# Substitutions in a minibinder against a Campylobacterales protein

The target was an organic solvent tolerance-like N-terminal domain-containing protein from Campylobacterales.

Target sequence: MYKYLLFFLCTNIFSQNIEFTQNKYLSAFDRTVISKGNLSFEKNKMSLYYENDDKTVHLTPSKIIISTEKRDFIYDKQDKIELSIFLSLIQAIFNDDEQSLKKSFILSKNSHILLQPKEFLENIIKKIEYKKDGKKLIYLNIYFVNKNRINIVEN

Starting binder: NLKALKDFLKDTNAYYFFFFFGFDPEEIKLIYDFFSKVEDETEDEELKEFLEKLMDVLKEIKENPDFVDYFDEFIDLKKELKDFLDEEEEEEE

Predicted complex (target, then binder):
């Protein structure tokens, strides 16, 4: 009985729910905003939620779904291209999907992974760097061309 | 403050990605208070109108379940304001 409870708790931790702390640096104001959130992975769905937000964003193979308390907003990926690219990037990083990343980035591996954007993404993202230990995200840094930065650390 | 506004309006597509990484209530307040400060300091009525529209949309993003449509409107208004400010510089030449 006690052993099954411990196994169930370990399975939940291992089960692709990631609690994270995010630091957003807003260069126009020289200020950093700290948030906490959850990123969850199911077979055909990735879900992103921030603790002080009433909305959850879901990515499926064909749709982006924004779930709120009152209703869901459902979009085809091609109708929200920028959001689709962003969510797919996050999904590819966590799933170690290098082929998807290489479509939009030049990937370099040393002590960590560096992504340098190709073509039109060069106008948005300066670079991305991340490091994982097994499945755990140690850090993810996104540097924007406007000097904004996002840092994510798995709790 | 006009220079800071122009810097904030720069690279609007980068803000689209940035906003979806947790458009936090503290971030919304920072941007709102900044727009309000620029509005109070300027005598340009057309700029005041742009800033009021931007501030109204920020409120809707925070409070409204339909925030995706308001987020798209915010991005469009940023582009329109940037174009307005660029045109004013050309007229002074």
């Amino acid at each position: 009985m006690y052993k099954y409870l411990l196994f169930f708790l370990c399975t939940n931790i291992f089960s692709q729910n990631i609690e994270f702390t995010q630091n957003k640096y807003l260069s126009a104001f020289d200020r950093t905003v700290i948030s906490k959130g959850n990123l969850s992975f199911e077979k055909n769905k990735m879900s992103l939620y921030y603790e002080n937000d009433d909305k959850t964003v879901h990515l499926t193979p064909s749709k982006i779904i924004i779930s709120t308390e009152k209703r869901d907003f459902i979009y085809d990926k091609q109708d929200k291209i920028e959001l689709s690219i962003f969510l797919s990037l996050i999904q590819a990083i966590f799933n170690d999907d290098e082929q998807s990343l290489k479509k939009s980035f030049i990937l370099s591996k040393n002590s960590h992974i560096l992504l340098q954007p190709k073509e039109f993404l060069e106008n948005i993202i300066k670079k991305i760097e991340y490091k994982k230990d097994g499945k755990k995200l140690i850090y993810l840094n996104i540097y924007f061309v406007n000097k904004n930065r996002i840092n994510i650390v798995e709790n | 403050n006009l220079k800071a506004l122009k810097d904030f309006l720069k690279d609007t597509n980068a803000y689209y990605f940035f906003f979806f990484f947790g458009f936090d209530p503290e971030e919304i307040k920072l941007i709102y208070d900044f727009f309000s400060k620029v509005e109070d300091e300027t005598e340009d009525e057309e700029l005041k109108e742009f800033l009021e529209k931007l501030m109204d949309v920020l409120k809707e993003i925070k409070e409204n379940p339909d925030f995706v449509d308001y987020f798209d409107e915010f991005i469009d208004l940023k582009k329109e304001l940037k174009d307005f400010l660029d045109e004013e510089e050309e007229e002074e030449e």

All structures and binding effects here are model predictions, so experiments might show something different.

## p.Phe19Tyr

Our model suggested that p.Phe19Tyr did not affect recognition of the target. In the binder's second helix, Phe19 had only grazed target Lys24, whereas tyrosine lay against target Phe86. The binder also moved, and its Phe17 left Phe86, so the exchange may have evened out. The starting design was kept.

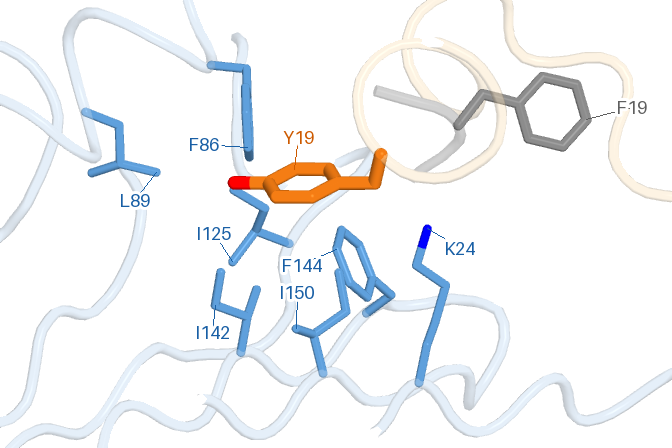
p.Phe19Tyr near target Lys24 and Phe86, with the old side chain gray, the new one orange and target residues blue. In every panel, a dashed line is a polar contact in that particular model; the text follows the consensus of the predictions, so the two can differ.

## p.Glu26Asp

Following p.Glu26Asp, the complex was predicted to be about equally stable. Glu26, in the binder's third helix, had formed a salt bridge with target Arg31 and rested against target Val33. In a shifted pose, the shorter aspartate lost the bridge and only brushed Val33 and nearby residues, suggesting that the bridge was dispensable. Glu26 stayed.

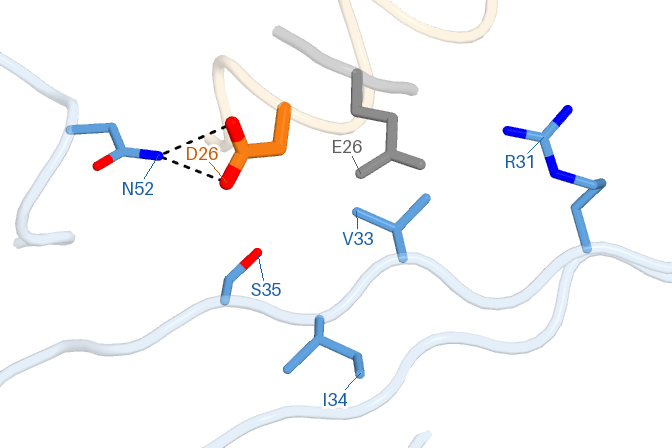
p.Glu26Asp beside target Arg31, Val33 and Ser35.

## p.Phe21Arg

The p.Phe21Arg variant was predicted to be about as able to bind as the starting design. Binder loop residue Phe21 had sat among target Phe86, Ile90, Ile142, Ile150 and Ile152, a greasy setting ill suited to a charge. With the binder repositioned, arginine instead met target Tyr50 and hydrogen-bonded to the backbone of target Glu51, perhaps compensating. It was not adopted.

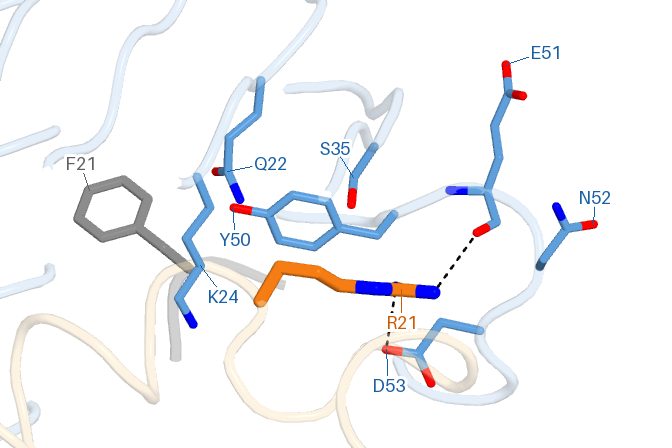
p.Phe21Arg with target Lys24, Tyr50 and Glu51.

## p.Tyr15Lys and p.Phe21Met

Checked in silico, p.Tyr15Lys with p.Phe21Met looked like a wash. Binder Tyr15 had skimmed target Ala28, Asn146 and Asn148, and lysine found no lasting partner. Met21 retained only target Phe86, but the binder resettled with its Leu30 against target Leu26 and Phe29, possibly offsetting the loss. Neither substitution was kept.

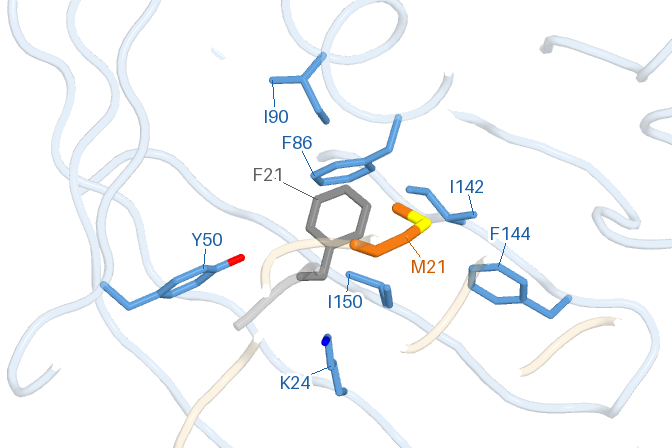
p.Phe21Met with target Phe86, Ile142 and Ile150.

## p.Phe8Thr

Predicted binding after p.Phe8Thr was worse than that of the best design so far. Phe8, in the binder's first helix, had covered target Ala28 and Phe29; threonine reached only Phe29. A small, polar side chain probably shielded this hydrophobic patch less well, and Phe8 was retained.

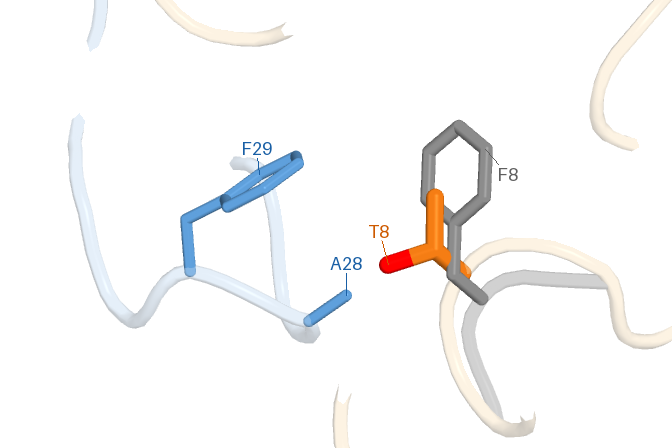
p.Phe8Thr facing target Ala28 and Phe29.

## p.Asp11Thr and p.Asn13Val

The binder was altered by p.Asp11Thr and p.Asn13Val, and its predicted grip was greatly loosened. Binder loop residue Asp11 had touched target Val145 and Asn146, while Asn13, early in the second helix, had touched target Ile124. The variant could not be placed reliably, leaving its contacts unknown. Two β-branched residues may have disturbed the entry into that helix, but neither was tested alone. Both were dropped.

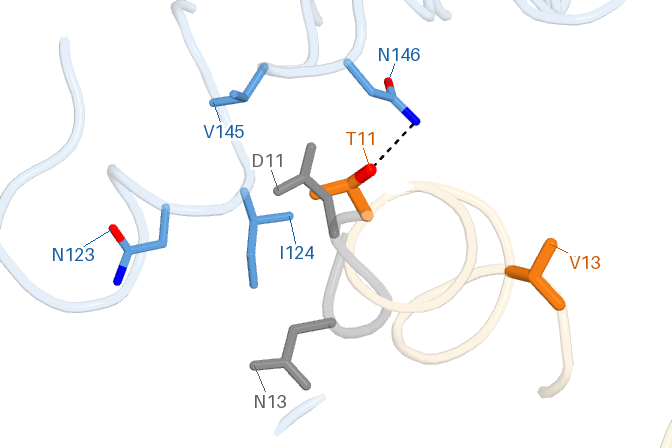
p.Asp11Thr and p.Asn13Val near target Ile124, Val145 and Asn146.

## p.Asn13Phe and p.Gly22Glu

Our model suggested that p.Asn13Phe with p.Gly22Glu severely hindered recognition, and again no trustworthy binding arrangement emerged. Binder Asn13 had met target Ile124, and binder loop residue Gly22 had made a backbone hydrogen bond to target Lys24. Glutamate may have crowded that loop, although replacing Asn13, as in the previous variant, could equally have been responsible. The pair was discarded.

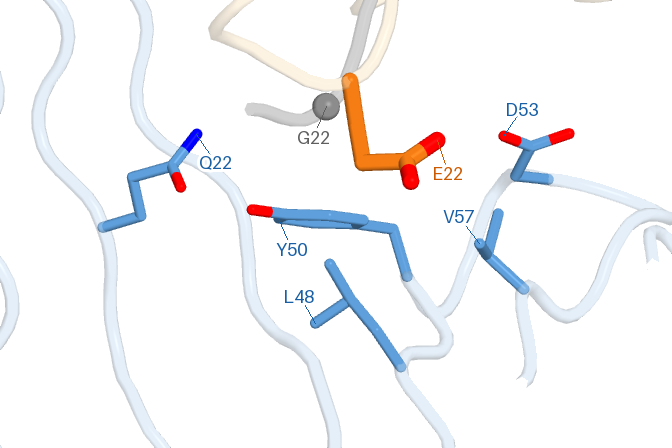
p.Gly22Glu, overlaid on the earlier design's pose, near target Gln22, Tyr50 and Asp53.

## p.Ala14Ser

Following p.Ala14Ser, the modelled complex was about equally stable. Ala14, in the binder's second helix, had lain loosely beside target Ile124, Phe144 and Asn146. Serine hydrogen-bonded to the Ile124 backbone and pressed against Asn146, but the new bond may only have repaid the cost of taking a hydroxyl out of water. Alanine stayed.

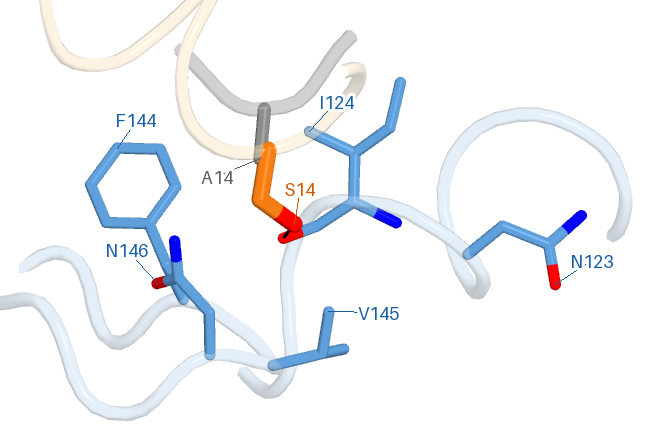
p.Ala14Ser beside target Ile124, Phe144 and Asn146.

## p.Phe67Tyr

The p.Phe67Tyr variant was expected to leave the binder better able to bind. Phe67, in the binder's fifth helix, had contacted target Lys55 and Ile66, while tyrosine kept only Lys55. The contacts did not explain the gain, though a hydroxyl may suit the charged surroundings. This became the best design so far, and later variants were built on it.

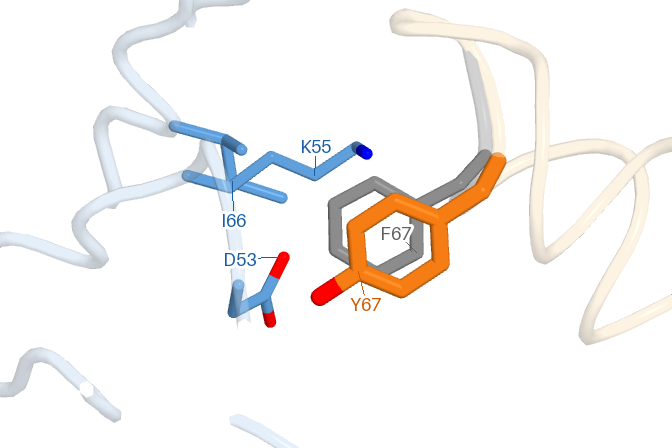
p.Phe67Tyr with target Asp53, Lys55 and Ile66.

## p.Asn64Val

Checked in silico, p.Asn64Val looked like a downgrade from the Tyr67 design. Binder loop residue Asn64 had made a backbone hydrogen bond to target Lys55, which valine scarcely reached. Binder Val68 also left target Ile66. Asparagine adopts backbone shapes that valine disfavors, so the loop may have been distorted. Asn64 was retained.

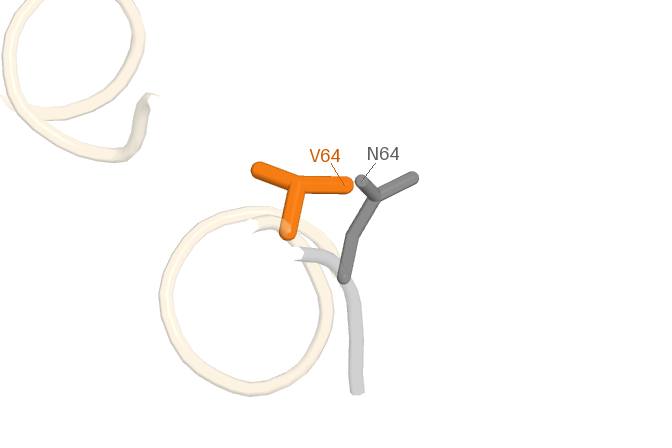
p.Asn64Val, with no target residue near enough to be shown.

## p.Val68Leu

Predicted binding after p.Val68Leu was on par with that of the best design so far. In the binder's fifth helix, Val68 had touched target Ile66 and Lys80; the longer leucine also reached target Tyr75 and Leu83. The site evidently had room, but broader contact brought no clear benefit, and valine stayed.

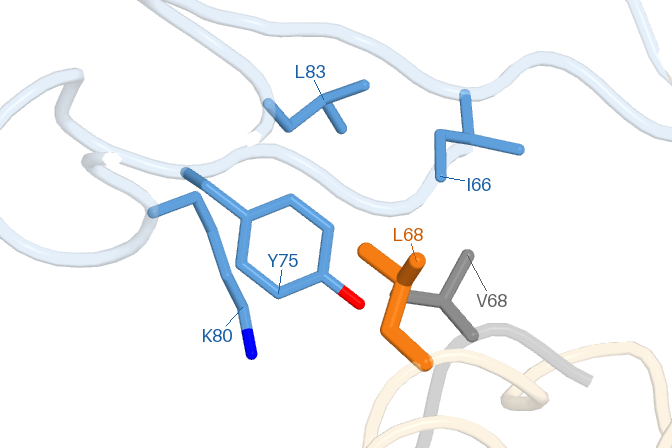
p.Val68Leu among target Ile66, Tyr75, Lys80 and Leu83.

## p.Tyr15Met and p.Phe21Leu

The binder was altered by p.Tyr15Met and p.Phe21Leu, and its modelled grip was loosened. Met15 lost tyrosine's faint contacts. Leu21 kept a backbone hydrogen bond to target Lys24 and touched target Leu83 and Phe86, but left the Ile142, Phe144 and Ile150 cluster. Binder Phe17 and Phe20 also lost contacts along the target's Glu82–Phe86 helix. These losses together may have mattered, though neither substitution could be singled out. Both were dropped.

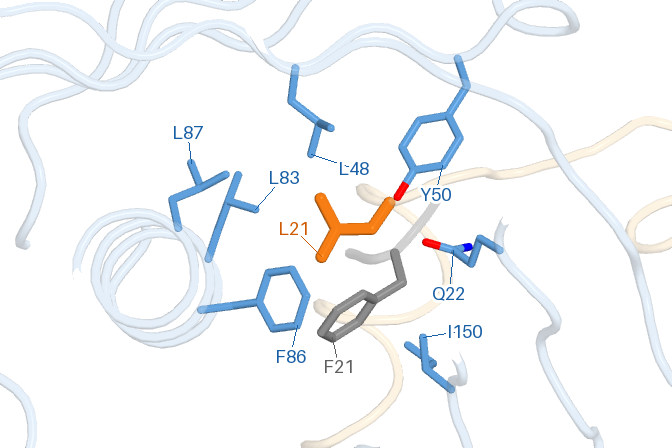
p.Phe21Leu near target Leu83, Phe86 and Ile150.

## p.Pro65Thr and p.Tyr67Asp

Our model suggested that p.Pro65Thr with p.Tyr67Asp hindered recognition. Binder loop residue Pro65 had rested against target Thr68, and binder Tyr67 against target Lys55. The binder shifted, with Thr65 hydrogen-bonding to target Asp54 and Asp67 forming a salt bridge with target Arg71. These polar links apparently did not make up for the lost packing, which included binder Phe17 against target Ile85 and Phe86. Pro65 and Tyr67 remained.

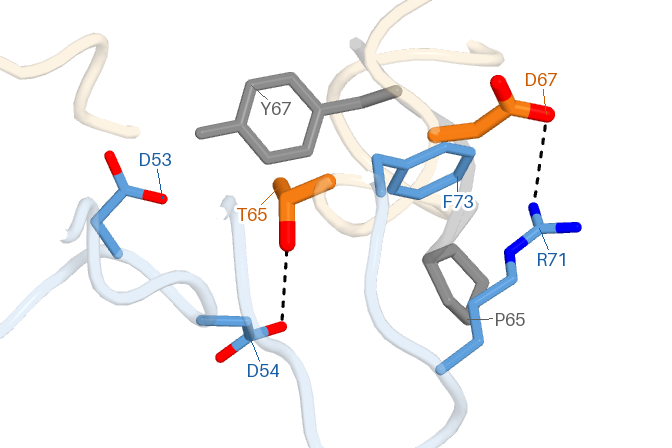
p.Pro65Thr and p.Tyr67Asp near target Asp54 and Arg71, with the old binder overlaid on the new pose.

## p.Phe34His

Following p.Phe34His, the complex was computed to be about equally stable. In the binder's third helix, histidine met target Phe29 as phenylalanine had, although binder Ile31 lost touch with it. A smaller, more polar ring seemed sufficient here but offered no advantage, so Phe34 stayed.

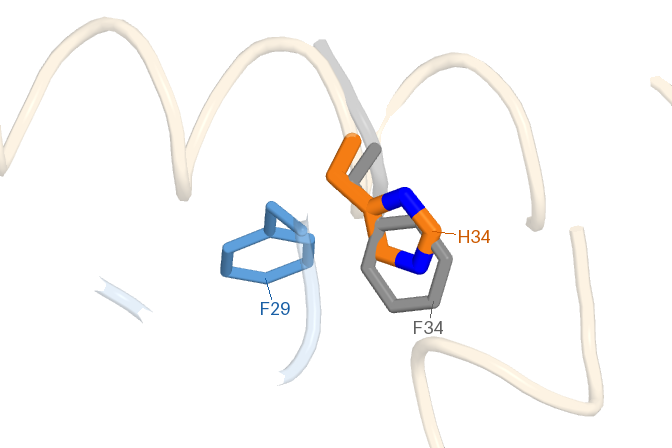
p.Phe34His against target Phe29.

## p.Phe21Met and p.Leu30Ile

The variant combining p.Phe21Met and p.Leu30Ile was predicted to be better able to bind than the Tyr67 design. Met21 touched fewer residues than phenylalanine had, but kept target Phe86, Phe144 and Ile150 and the backbone bond to target Lys24. Binder Phe19 gained a backbone bond to Lys24 too. In the third helix, Ile30 kept leucine's contact with target Arg31 and added target Phe29. A flexible methionine and fuller cover of Phe29 may both have helped, but neither was isolated. Both were carried forward.

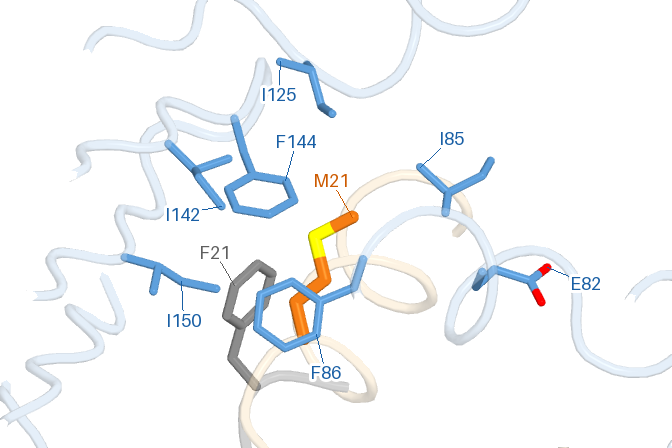
p.Phe21Met among target Phe86, Phe144 and Ile150.

## The final design

The best design overall carried p.Phe21Met, p.Leu30Ile and p.Phe67Tyr. It had a confidently modelled interface and was predicted to bind far better than the starting design.

Final binder: NLKALKDFLKDTNAYYFFFFMGFDPEEIKIIYDFFSKVEDETEDEELKEFLEKLMDVLKEIKENPDYVDYFDEFIDLKKELKDFLDEEEEEEE

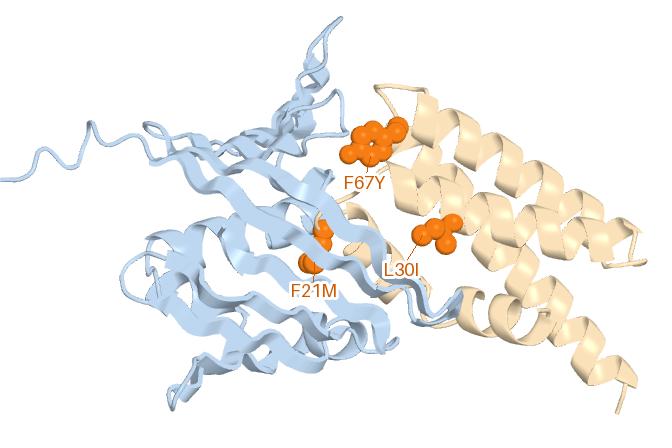
The final complex, with the target pale blue, the binder pale orange and side chains that differ from the start as orange spheres.

## What the target wanted from a binder

The predictions favored hydrophobic binder residues at positions 17, 18, 20 and 21, covering target Leu26, Leu83, Ile85, Phe86, Ile124, Phe144 and Ile150. Target Lys24 anchored this region through hydrogen bonds with the binder's backbone and a salt bridge with binder Glu27. Position 21 did not need a ring: methionine served in the best design, alongside Ile30.

Target Phe29 was best covered by binder Phe8, Ile30, Ile31 and Phe34, with histidine tolerated at 34. Around target Lys55 and Thr68, the predictions favored binder Asn64, Pro65 and Tyr67, the tyrosine being the only gain traced to a single substitution.

They disfavored threonine at binder position 8, valine at 64, and the pairs Met15 with Leu21 and Thr65 with Asp67. The largest predicted losses came from replacing binder Asn13 together with Asp11 or Gly22, so all three were safest left alone. An added hydrogen bond, salt bridge or nonpolar contact did not by itself assure better predicted binding.